# Designing a minibinder against a DUF971 protein

The target is a DUF971 domain-containing protein from Gammaproteobacteria.

Target sequence: MQPPRKLQNSRTTGQLVIQWAAGIEHKIAYRQLRSACRCASCRADQTRGKISLIPDDLYVVKINNLGQGLQLVFSDGHERGIFPWQYLHDIGEQCVGQ

Starting binder: SRRMKRMVRELLEPFERNGLDEVIIFGVEKLSDEDRRIMRRAMSIAKRGARGSRADRERAIRELRRIVNAL

Backbone model:
Amino acid sequence: MQPPRKLQNSRTTGQLVIQWAAGIEHKIAYRQLRSACRCASCRADQTRGKISLIPDDLYVVKINNLGQGLQLVFSDGHERGIFPWQYLHDIGEQCVGQ
Amino acid sequence: SRRMKRMVRELLEPFERNGLDEVIIFGVEKLSDEDRRIMRRAMSIAKRGARGSRADRERAIRELRRIVNAL
């Protein structure tokens, strides 16, 4: 649950670049972050079986540091997505392995 | 301070390459009061530049370079 060392919101490359301790670096595409959103609205859609279309030009408009994780505000108006540090690390590990 | 110079460069270099990128540096709370103020000011300058016009971005780059050179 340690915060990363550095976070770069790169609209040019369409990704969040996270440098963790011990030199571990993850590059997580905005689409992957949006797909992994666990806000109440996203969880409700998932329960109803709704398929969300993620825009090709999606980006992260704003990043709020919550201490234990991030709130990400996406350009499609989704603004309640909370990403704890461990969850962000897990997502990043999936990207490297895949 | 070599550590501080490196930290501000890590903020500056991505901004020089692409002024639309936002960079957040963590661990600032562990710095001395003076170093913390310097780092918070540097991050505020970069944030304002990233949100502004081209002239605002160029000013932010100059200000950040000045901070790096003074360290």

All structures and outcomes here are computed rather than measured, with each effect judged by comparing predicted interfaces.

## The first helix and the strand

Problem: How does the starting binder respond to E10K in its first helix and E22G in its strand?

Solution: The model predicts a large loss. Glu10 had a salt bridge to target Arg5, and Glu22 a backbone hydrogen bond to target Asn9. The variant has no reliable placement; charge reversal or glycine's flexibility could be responsible.

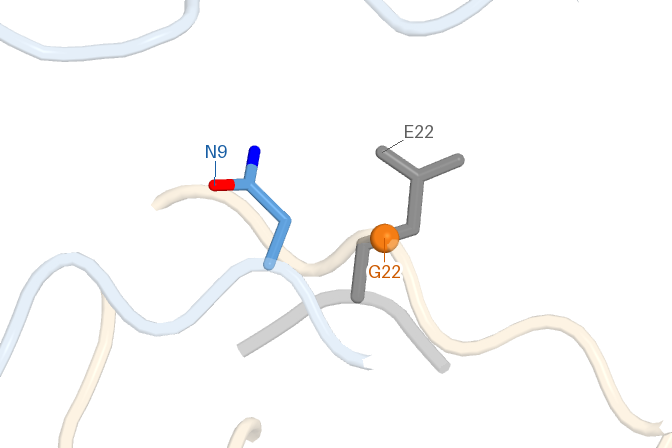
E22G beside target Asn9, with old side chains gray, new ones orange and target residues blue. These views use one predicted model apiece and draw its polar contacts as dashes; the discussion ignores those that don't recur across predictions.

Problem: What about P14Q, in the first helix, with E22Q?

Solution: This design ranks far worse. Pro14 only grazed target Gln8, and glutamine could still supply the backbone bond at 22. With no dependable pose, the cause is unclear.

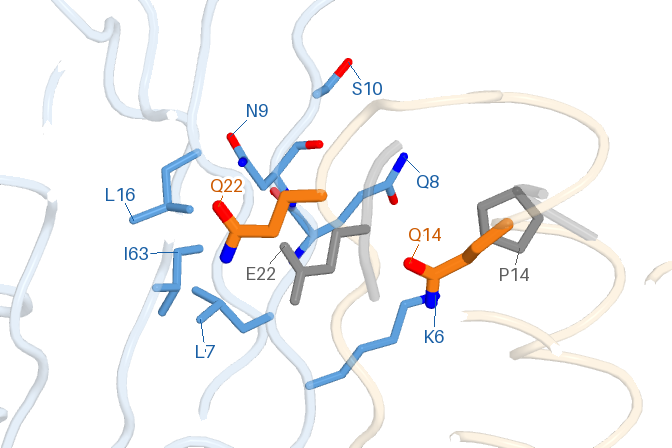
P14Q and E22Q laid onto the earlier pose, near target Gln8 and Asn9.

Problem: What follows from D21A in the loop and F26M in the strand?

Solution: Binding is less likely, by the model. Asp21 hydrogen-bonded to target Gln8 and Ser10, which alanine's side chain cannot do, while Phe26 lay against target Pro3 through Leu7 and Trp85. The new pose is uncertain.

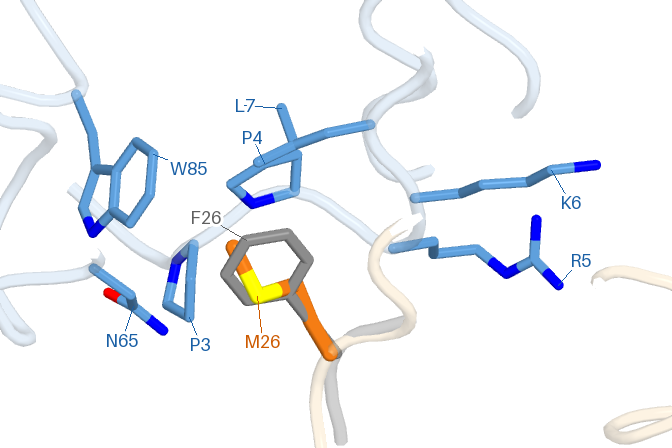
F26M among target Pro4, Leu7 and Trp85.

Problem: How do the strand substitutions V23D and I25V fare?

Solution: They score far below the start, without a trustworthy pose. Both original residues rested on target Lys6, and Val23 also on target Gln8. Aspartate suits strands poorly, which may outweigh any attraction to lysine.

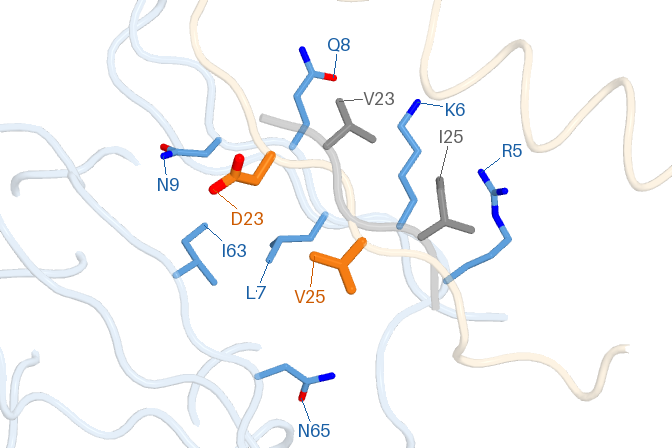
V23D and I25V laid onto the earlier pose, near target Lys6 and Gln8.

Problem: What happens with L11I in the first helix and I25F?

Solution: A large predicted gain makes this the best design so far. Position 11 has no steady contact before or after. Phe25 takes over Ile25's place against target Lys6, where a ring may better cover the lysine's hydrocarbon stem. Binder Glu10 now pairs with that lysine, and binder Leu20 meets target Arg11. Neither substitution is tested alone.

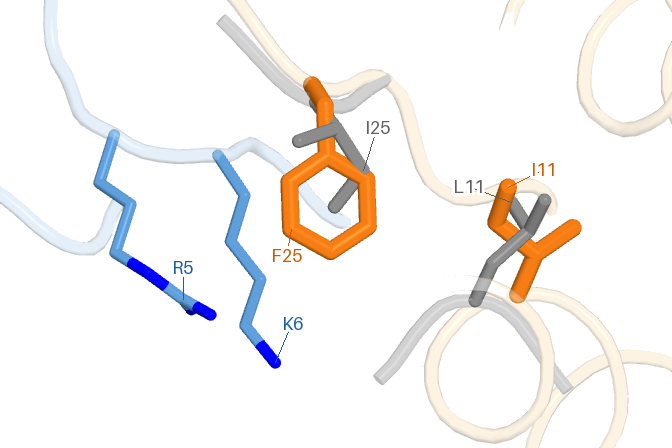
L11I and I25F, with target Arg5 and Lys6.

## The second and third helices

Problem: What do K47E in the second helix and I61K in the third do to that design?

Solution: The pair ranks better, and both are carried forward. Position 47 only brushes target Lys62 either way, and 61 makes no steady contact. Contacts do not explain the gain, though an acid near that lysine may be electrostatically favorable.

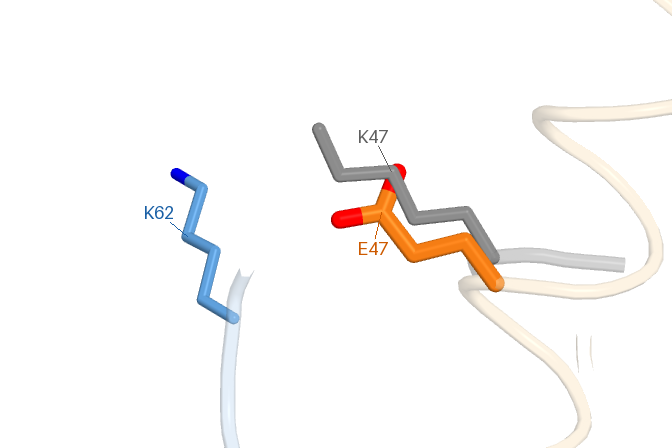
K47E near target Lys62.

## The strand and its approach

Problem: How do F25Q and F26Y compare with the best design so far?

Solution: They are expected to hurt greatly. Gln25 trades target Lys6 for a backbone bond and packing with target Leu7. Tyr26 retains only target Lys6, leaving a hydrophobic patch that includes Pro4, Leu7 and Trp85. Binder Gly27 inherits the backbone bond to target Arg5, suggesting a slipped strand.

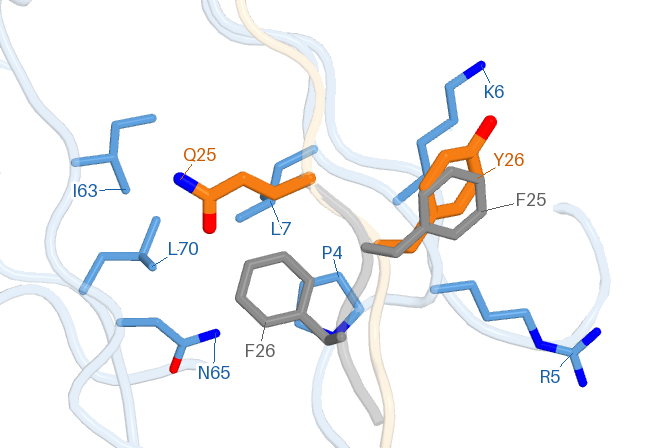
F25Q and F26Y near target Lys6 and Leu7.

Problem: What is the effect of P14A with the loop substitution L20V?

Solution: The design scores far lower. Ala14 hardly reaches target Gln8, which Pro14 had come to lean on, and the shorter Val20 leaves target Arg11. Binder Asp21 loses its hydrogen bonds to target Gln8 and Ser10, so the loop seems to have shifted.

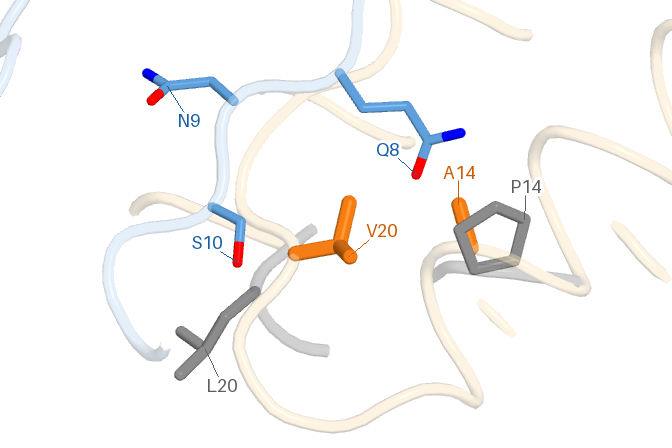
P14A and L20V near target Gln8, Asn9 and Ser10, with the old binder laid onto the new pose.

Problem: What comes of F25A with F26M?

Solution: Binding becomes much less likely, by the model. Ala25 gives up target Lys6, which also loses its salt bridge to binder Glu10. Met26 still reaches the hydrophobic patch but lacks the backbone bond to target Arg5. The ring at 25 may help hold this arrangement together.

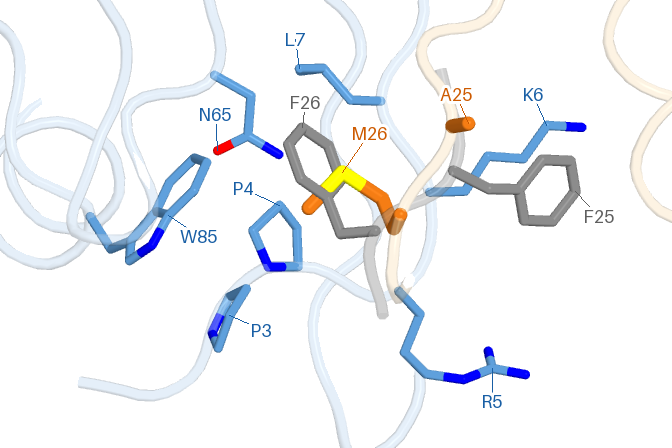
F25A and F26M, with target Lys6, Leu7 and Trp85.

Problem: How does P14V fare alongside E47Y?

Solution: The predicted loss is large. Val14 still touches target Gln8, and Tyr47 lies more fully against target Lys62 than Glu47 did, so contacts do not account for it. Losing the negative charge or proline's backbone constraint might.

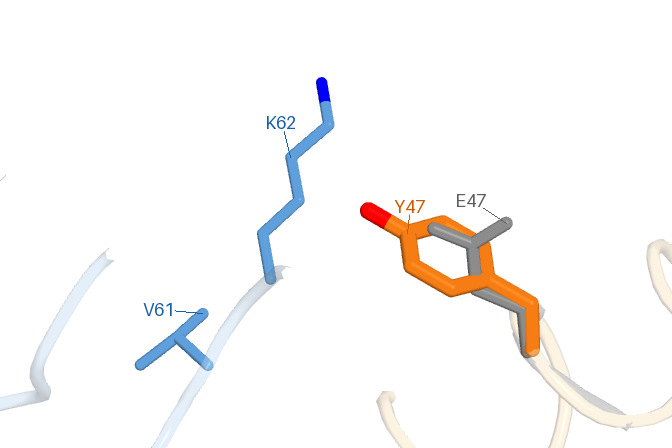
E47Y beside target Val61 and Lys62.

Problem: What do D21L and E22T change?

Solution: The design ranks worse. Thr22 preserves the backbone bond to target Asn9, though not Glu22's packing there. Leu21 touches target Gln8 and Ser10 but cannot reproduce Asp21's hydrogen bonds, which by now extend to target Arg11 and Thr12. This polar stretch probably prefers a polar partner.

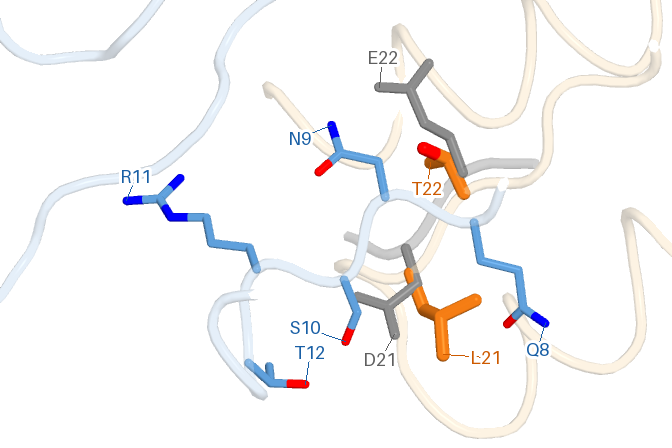
D21L and E22T along target Gln8 through Thr12.

## The loop and both ends of the strand

Problem: What results from L20Y with F26M?

Solution: It scores level with the best design so far, which stays. Tyr20 rests on target Arg11 as leucine did. Met26 covers less than phenylalanine but holds target Pro4, Leu7, Trp85 and the Arg5 backbone bond. A ring seems dispensable here, so the earlier F26M losses may stem from the accompanying substitutions.

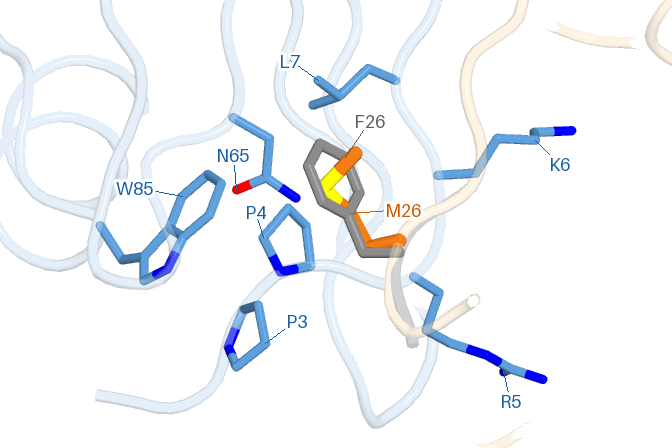
F26M against target Pro4, Leu7 and Trp85.

Problem: How does V23I do with A50Q in the second helix?

Solution: They are expected to hurt. Ile23 keeps valine's contacts with target Lys6 and Gln8, and position 50 still only skims target Arg11. Binder Pro14 and Asn18 lose contacts, but they also did in the previous design, leaving no clear explanation.

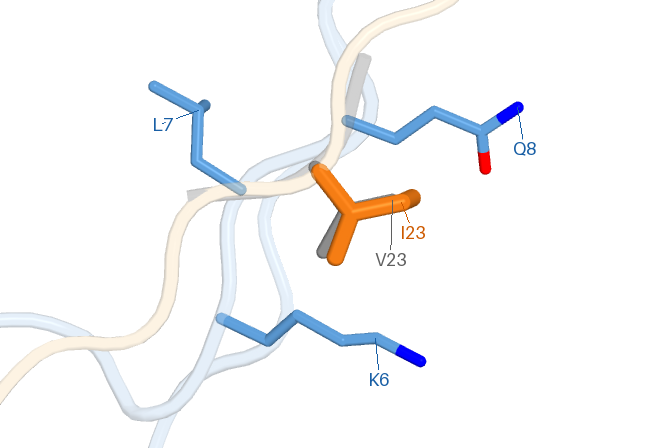
V23I beside target Lys6 and Gln8.

Problem: What about P14L with I24Y in the strand?

Solution: This ranks far worse and cannot be placed with confidence. Pro14 lay against target Gln8, while Ile24 backbone-bonded to target Leu7 and nestled against target Ile63. Tyrosine may be too bulky there, although every design replacing Pro14 has fared poorly.

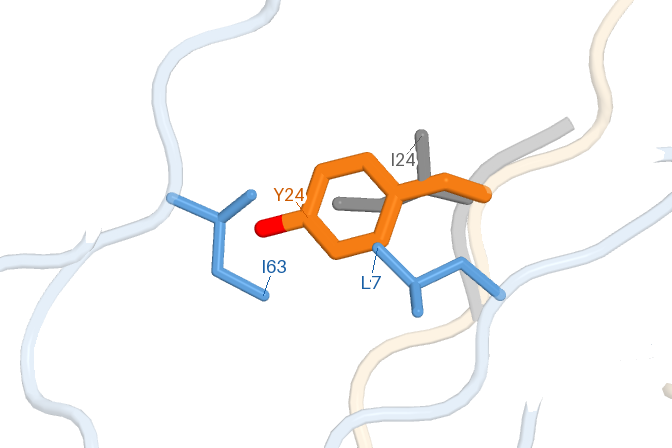
I24Y near target Leu7 and Ile63.

Problem: What happens when E22I accompanies F26M?

Solution: The ranking is about unchanged, and neither is kept. Ile22 maintains the backbone bond to target Asn9, and Met26 again reaches the hydrophobic patch. Position 22 apparently need not be charged.

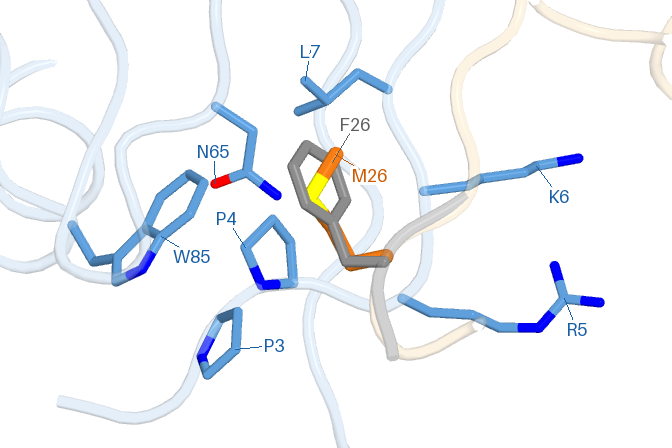
F26M with target Pro3, Pro4, Leu7 and Trp85.

Problem: How do G19E in the loop and F26I fare?

Solution: They score above the best design so far and are both retained. Glu19 just reaches target Thr12, where glycine had no steady contact. Ile26 drops peripheral contacts but keeps target Pro4, Leu7, Trp85 and the Arg5 backbone bond. Isoleucine's preference for strands may help, as may another acid near a basic target segment.

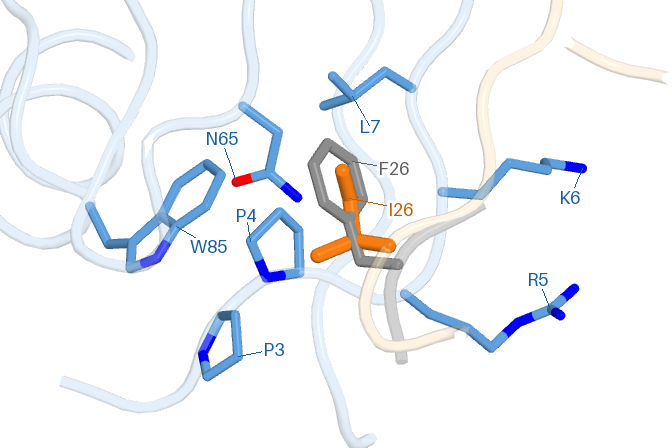
F26I against target Pro4, Leu7 and Trp85.

Problem: What follows from E22D with the reversion I26F?

Solution: The model finds binding much less likely. Phe26 regains its broad footprint, including target Asn65 and Leu70, and Asp22 keeps the backbone bond to target Asn9. More contact is evidently not enough; aspartate's weak strand preference may contribute.

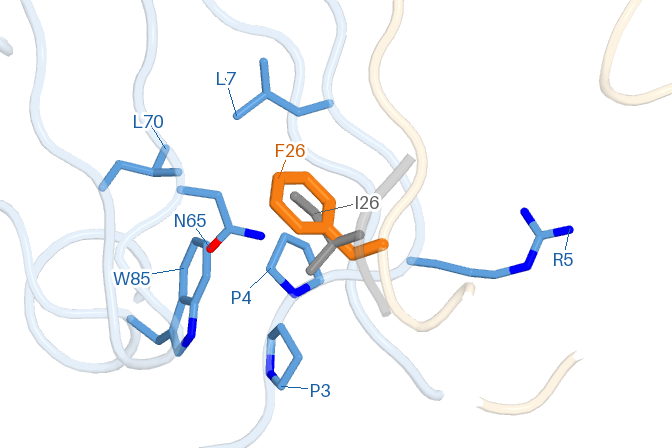
I26F among target Leu7, Asn65, Leu70 and Trp85.

Problem: What do L20W and F25Y do?

Solution: They bring a large predicted loss. Trp20 and Tyr25 keep their predecessors' partners, target Arg11 and Lys6, so those contacts offer no explanation. Binder Arg51 now presses on the like-charged target Lys62, which could be unfavorable, as could the added bulk.

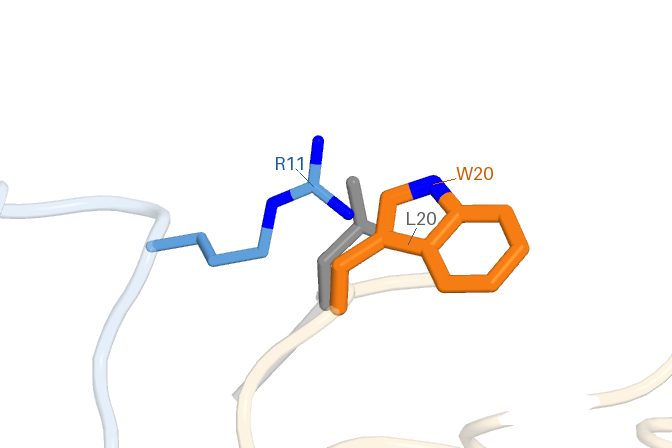
L20W beside target Arg11.

## The whole interface

The best design overall carries L11I, G19E, I25F, F26I, K47E and I61K. It ranks far above the start, with a confidently predicted interface.

Final binder: SRRMKRMVREILEPFERNELDEVIFIGVEKLSDEDRRIMRRAMSIAERGARGSRADRERAKRELRRIVNAL

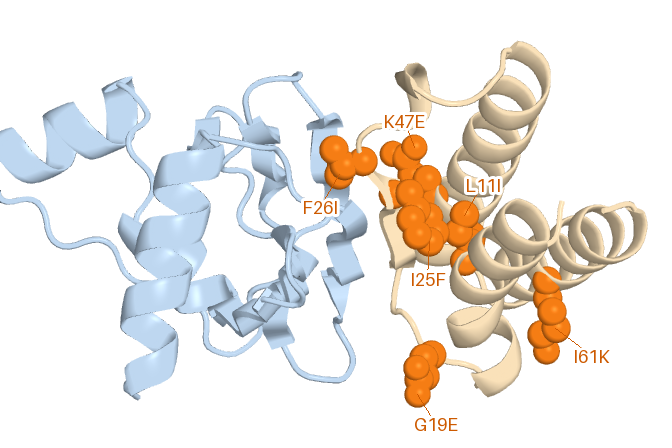
The final complex, with the target pale blue, the binder pale orange and side chains that differ from the start as orange spheres.

The predictions favor a binder strand whose positions 22, 24 and 26 pair through the backbone with target Asn9, Leu7 and Arg5. Because substitutions came in pairs, individual side-chain preferences remain inferences.

On one face of the strand, the model favors Ile24 against target Leu7 and Ile63, and a hydrophobic residue at 26 against target Pro4, Leu7 and Trp85. Isoleucine appears there in the best design, with phenylalanine and methionine tolerated. On the other face, it favors Val23 and Phe25 around target Lys6, with binder Glu10 supplying a salt bridge. In the loop, it favors Asp21 hydrogen-bonding along target Gln8 to Thr12, and leucine or tyrosine at 20 against target Arg11. Position 22 accepts glutamate or isoleucine.

The predictions argue against replacing Pro14 or Asp21, putting glycine or aspartate at 22, aspartate at 23 or tyrosine at 24, or giving up Phe25. Positive charge near target Lys62 may also be worth avoiding, although the final binder still has Arg51 close by.